User: What surface of the target does this minibinder cover?

Expert: It covers a patch of strands, loops and helix on a thiamine-binding protein domain-containing protein from Planctomycetota, mainly using its first and third helices. All structures and binding effects here are computed, not measured.

User: Here are the sequences.

Target: MRVQAEVSLYPLRTGKLSGPVKEFCDVLRSHGLSVETRSMSTLVTGESDKLFDAVKEGFDVAAQRTEIVIDCRISNACPEAAGQKLTENERVD

Starting binder: GRELDSWEILDEIMPGAEGVETPAEIRDARAEALRKLRRLRREYLAEAESEEERREIRRVFADMRRHILRLFDLLLEAASR

The predicted pose of the binder on its target:
């Protein structure tokens, strides 16, 4: 199913945050997810199975560098997840 | 106005791995990071050329402040175990 997530990676004990964050976003994109960088978080859109697989891989990659925390909020209530036009057999609301 | 790259700014502010091992060191590093953030905010606002740009600067720096505080809270949790 289509989902949207807001994801924030917190690499602990490092003064270089941009590298790990960029690498994490690259992992997400490699799974075919749409990735939009916001000021301090990442908006991710795509299929739920790809999202969970990508976050797991991104966690594993980032955790090899240092201790990390990921904050993640995931929803299927996004406009794009609901975006199929009604195909009527006259299915109306 | 000055180019606003929030992650590049955080790279300038955040401490390295050393000097953030104890709660006291982490609190000191937090205070220093917040001082640097306040200074940089003033610099960005001084170079802003419109009220729209100032609103964006304020929004981004508020987001960075929240992110910094969350990060240091997580560091304190890890160090307190």
């Amino acid at each position: 199913m289509r989902v949207q997530a807001e994801v924030s990676l917190y690499p602990l004990r490092t003064g270089k945050l941009s590298g790990p964050v960029k690498e994490f976003c690259d992992v997400l994109r490699s799974h075919g997810l749409s990735v939009e960088t916001r000021s301090m978080s990442t908006l991710v859109t795509g299929e739920s199975d790809k999202l969970f697989d990508a976050v797991k891989e991104g966690f594993d990659v980032a955790a090899q560098r240092t201790e990390i925390v990921i904050d993640c909020r995931i929803s299927n209530a996004c406009p794009e997840a609901a975006g199929q036009k009604l195909t009527e057999n006259e299915r109306v609301d | 106005g000055r180019e606003l790259d929030s992650w590049e700014i955080l790279d300038e502010i955040m401490p390295g791995a050393e000097g953030v091992e104890t709660p006291a060191e982490i609190r000191d590093a937090r205070a220093e990071a917040l001082r640097k953030l306040r200074r940089l905010r003033r610099e960005y606002l001084a170079e802003a050329e419109s009220e729209e740009e100032r609103r964006e600067i304020r929004r981004v720096f508020a987001d960075m402040r929240r992110h910094i505080l969350r990060l240091f809270d997580l560091l304190l949790e890890a160090a307190s175990r």

What does R59F do in the binder's third helix?

Expert: It is predicted to diminish binding. Arg59 grazes the target's Ser39, whereas phenylalanine leans on its Arg38. Binder Pro15 also loses a backbone hydrogen bond to target Gly15, possibly offsetting that gain. The starting design remains the incumbent, the best so far.

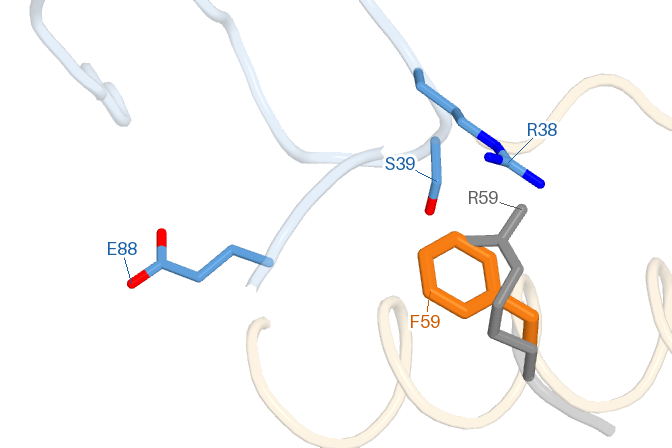
R59F beside target Arg38, Ser39 and Glu88, with the old side chain gray, the new one orange and target residues blue. In every panel, a dashed line is a polar contact in that particular model; some don't hold up in repeat predictions, and the text doesn't count them.

User: What about E21L with R70Q?

Expert: The pair is computed to be unfavorable. Loop position 21 only brushes target Arg13 either way. In the third helix, glutamine keeps Arg70's contact with target Tyr10 but loses its salt bridge to target Asp71. That is a plausible cause, though this variant cannot separate the substitutions.

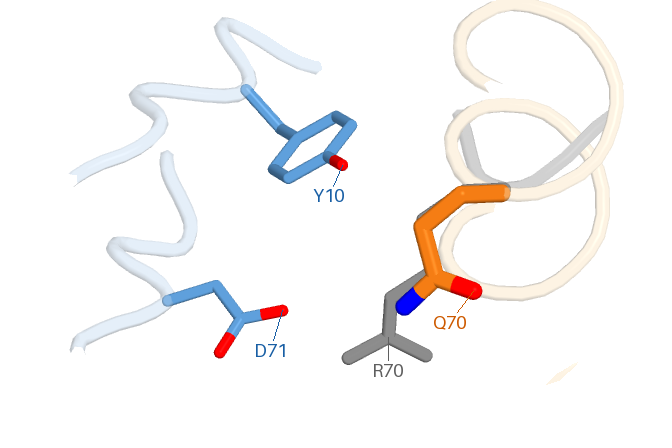
R70Q with target Tyr10 and Asp71.

User: And A17M with L71D?

Expert: Predicted binding is about unchanged, so neither is kept. Binder Met17, in the first helix, adds target Thr14 to alanine's contact with Arg13. The new aspartate in the third helix retains target Tyr10 but lets go of Leu17. A gain could be masking a loss.

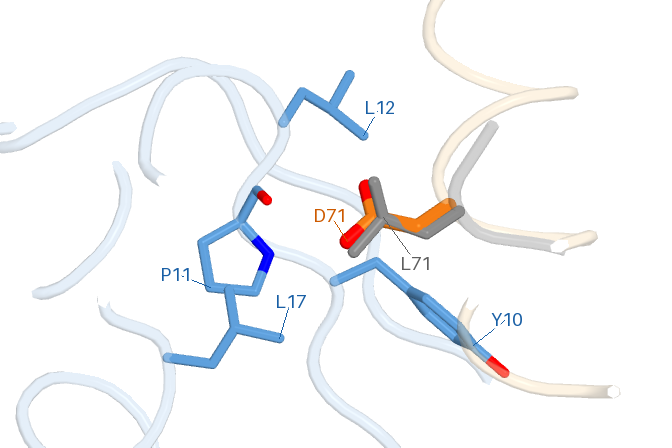
L71D with target Tyr10, Pro11, Leu12 and Leu17.

User: How does L75G fare?

Expert: Expected affinity stays about level, and the incumbent stands. Leu75, in the third helix, rests against the target's Leu12 and Arg13, while glycine hardly reaches Leu12. Those leucine contacts appear dispensable.

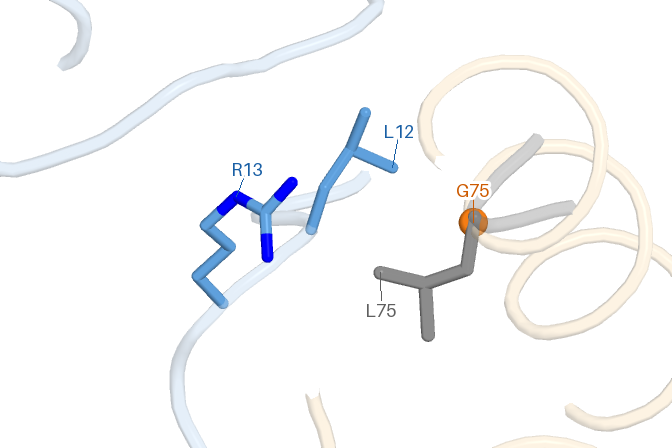
L75G with target Leu12 and Arg13.

User: What about L74M next door?

Expert: This substitution is expected to reduce affinity. Both side chains touch target Tyr10 and Val69, but binder Leu10 and Leu71 lose contact with target Leu17. The longer methionine may disturb how the helices sit.

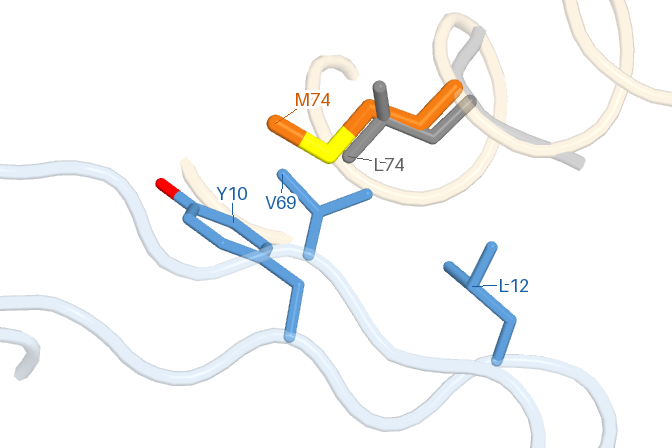
L74M with target Tyr10, Leu12 and Val69.

User: What does R70Q do alone?

Expert: It is predicted to diminish binding sharply. Glutamine still touches target Tyr10 and adds a hydrogen bond to it, but the salt bridge to target Asp71 disappears, as do two binder leucines' contacts with target Leu17. A neutral partner seemingly cannot replace the charge pair. Why the variant including E21L suffers less is unclear.

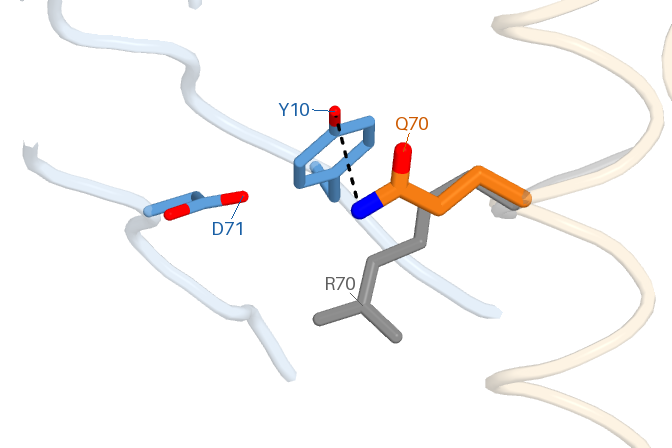
R70Q with target Tyr10 and Asp71.

User: And L76F, in the same helix?

Expert: L76F is computed to be favorable and joins the incumbent. Neither residue touches the target steadily, so the effect is probably indirect. Binder Glu18 gains hydrogen bonds to target Thr14 and the Gly15 backbone, while binder Met14 shifts from Leu17 to Gly15 and Pro15 loses its backbone bond.

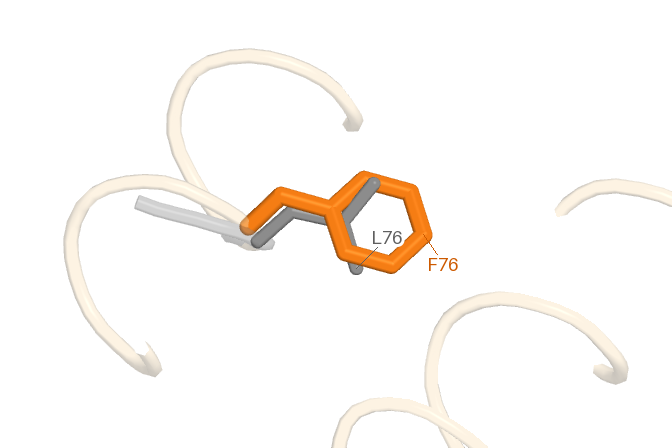
L76F, with no target residue near enough to draw.

User: What happens with E18L in the binder's loop?

Expert: It is expected to reduce affinity greatly. Leucine lies along target Arg13, Thr14 and Gly15 but cannot make glutamate's hydrogen bonds, and binder Gly19 loses its backbone bond to Arg13. This target loop seems to favor a polar partner here.

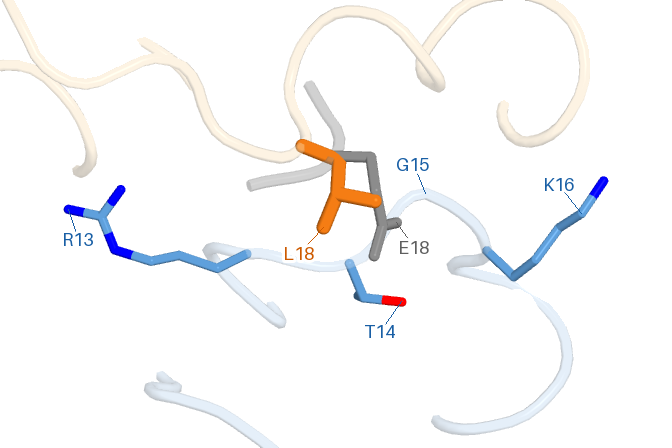
E18L with target Arg13, Thr14, Gly15 and Lys16.

User: How about L74V?

Expert: The variant is computed to be strongly unfavorable. The shorter valine keeps target Val69 but trades Tyr10 for Leu12. Together with the methionine result, this suggests that leucine's shape matters beyond its hydrophobicity.

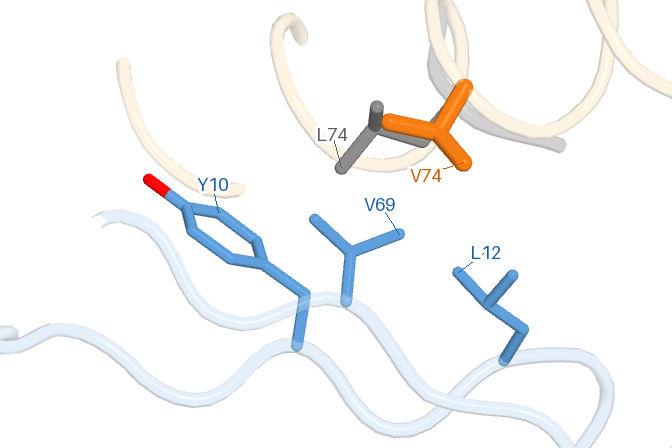
L74V with target Tyr10, Leu12 and Val69.

User: What does S6D do in the first helix?

Expert: It is predicted to diminish binding substantially. Ser6 hydrogen-bonds to the backbone of target Ser39, while aspartate merely touches that residue, perhaps because it lacks a hydroxyl to donate. Binder Glu18 also loses both its bonds to the target.

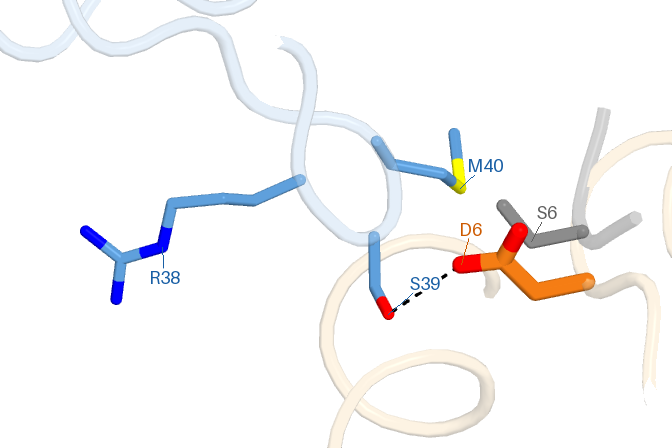
S6D with target Arg38, Ser39 and Met40.

User: And H67Y in the third helix?

Expert: This one is predicted to boost binding and is carried forward. Tyrosine preserves histidine's contacts with target Tyr10 and Met40 and adds a hydrogen bond to the Leu9 backbone. That extra reach probably helps, although binder Glu18 gives up its bond to target Thr14.

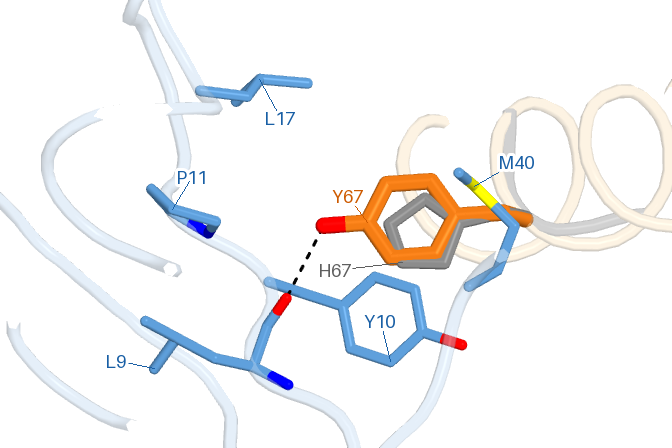
H67Y with target Leu9, Tyr10, Pro11, Leu17 and Met40.

User: What about K36T with L75M?

Expert: Together they are expected to enhance affinity, and both enter the incumbent. Position 36, in the second helix, makes no lasting target contact either way. Leu75 by now touches only target Leu12, whereas methionine also reaches Arg13. Binder Tyr67 gains target Leu17, while binder Leu10 loses Met40. Neither substitution can be credited alone.

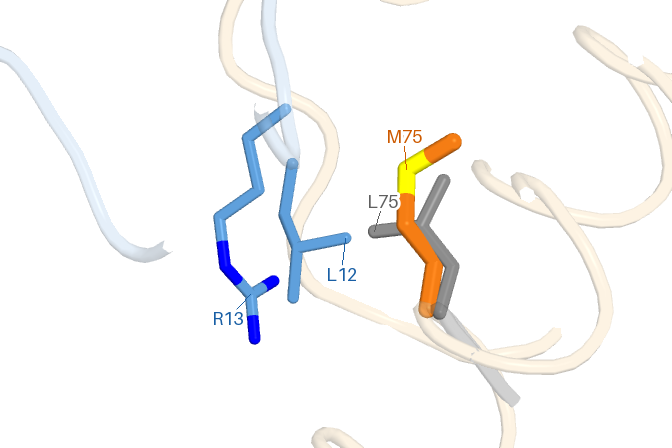
L75M with target Leu12 and Arg13.

User: How do L71Y and A79Q fare in the third helix?

Expert: They are computed to be roughly neutral and are not kept. Tyrosine extends leucine's contacts with target Tyr10 and Leu12 to Pro11 and Leu17, and hydrogen-bonds to the backbone of Pro11, Arg13 and Thr14. Gln79 loses alanine's faint touch on target Arg13. The contacts leave the lack of improvement unexplained.

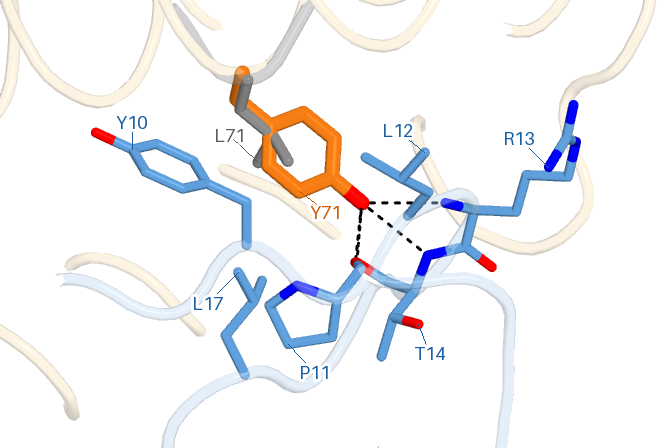
L71Y with target Tyr10, Pro11, Leu12, Arg13, Thr14 and Leu17.

User: And M75K?

Expert: Lysine is expected to reduce affinity. It keeps target Leu12 and bonds to its backbone but loses Arg13, while binder Glu18 and Val20 lose hydrogen bonds to the target loop. Since glycine is tolerated earlier, positive charge near Arg13 may matter more than lost contact.

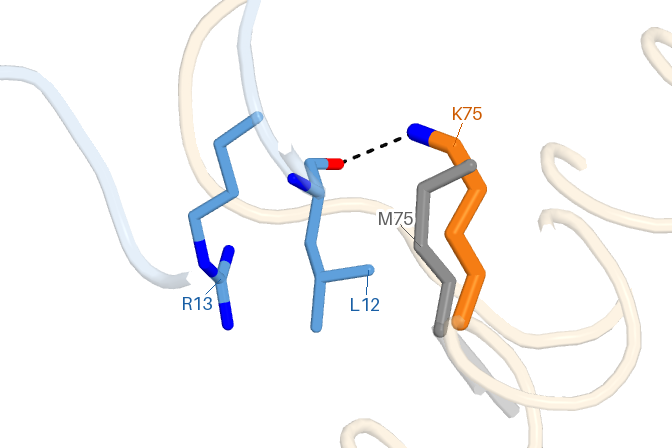
M75K with target Leu12 and Arg13.

User: What about A17I with E18L?

Expert: This variant is computed to be unfavorable. Binder Ile17 settles against target Thr14, where alanine only skims the loop. Leu18 touches target Thr14 and Gly15 but forfeits glutamate's bond to Gly15, and binder Gly19 again loses its bond to Arg13. This echoes E18L alone, leaving isoleucine's share uncertain.

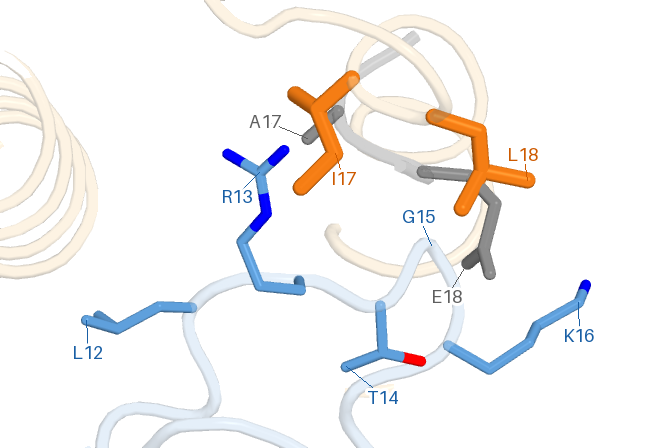
A17I and E18L with target Leu12, Arg13, Thr14, Gly15 and Lys16.

User: And D11Y with Y67F?

Expert: The combination is predicted to diminish binding severely. In the first helix, Asp11 hydrogen-bonds to target Ser18 and the backbone of Leu17 and Ser18, whereas tyrosine only rests against Gly15 and Lys16. Phe67, lacking the hydroxyl, loses the bond to target Leu9 and also contact with Leu17. Three hydrogen bonds from the binder's loop vanish too. Either substitution could be responsible.

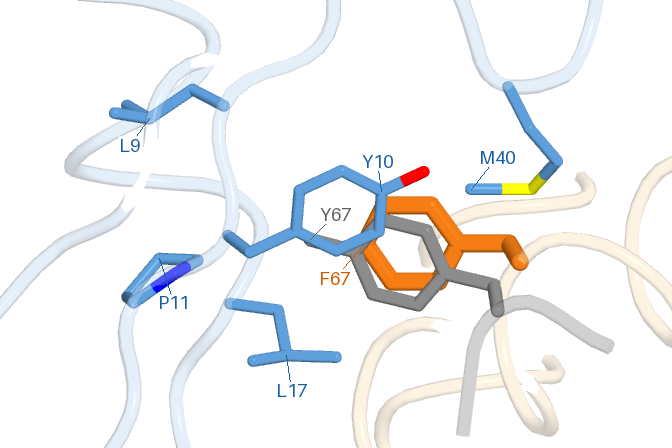
Y67F with target Leu9, Tyr10, Pro11, Leu17 and Met40.

User: Which design is best overall?

Expert: The incumbent carrying K36T, H67Y, L75M and L76F. It is predicted to bind far better than the start, with a confidently modelled interface.

Final binder: GRELDSWEILDEIMPGAEGVETPAEIRDARAEALRTLRRLRREYLAEAESEEERREIRRVFADMRRYILRLFDLMFEAASR

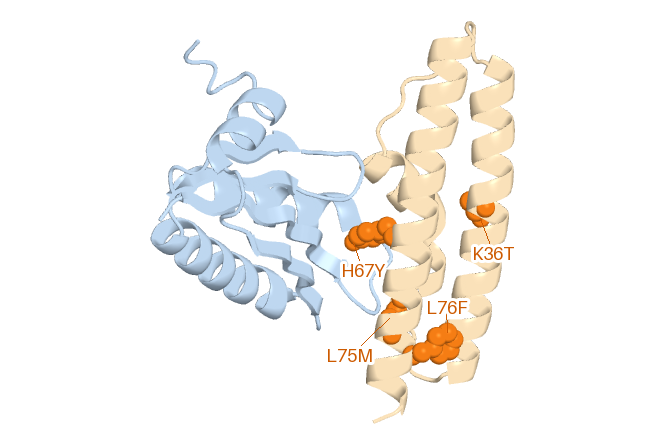
The final complex, with the target pale blue, the binder pale orange and side chains that differ from the start as orange spheres.

User: What does this target want from a binder?

Expert: The predictions favor a hydrophobic center edged with specific polar partners. Binder Trp7, Leu10, Met14 and Met64, all left unvaried, cover the area around target Leu17 and Met40. Position 74 favors leucine against target Tyr10 and Val69, and position 67 favors tyrosine, which reaches the Leu9 backbone.

Around these, the predictions favor binder Arg70 opposite target Asp71, Ser6 at the Ser39 backbone and Glu18 at the Gly15 loop. Binder Asp11, facing target Ser18, also looks worth keeping, though it is only changed in a pair. Phe76 appears to help indirectly, and positions 71 and 75 seem more forgiving.

They disfavor removing these polar partners, reshaping Leu74, putting phenylalanine at 59, or placing lysine at 75 beside target Arg13.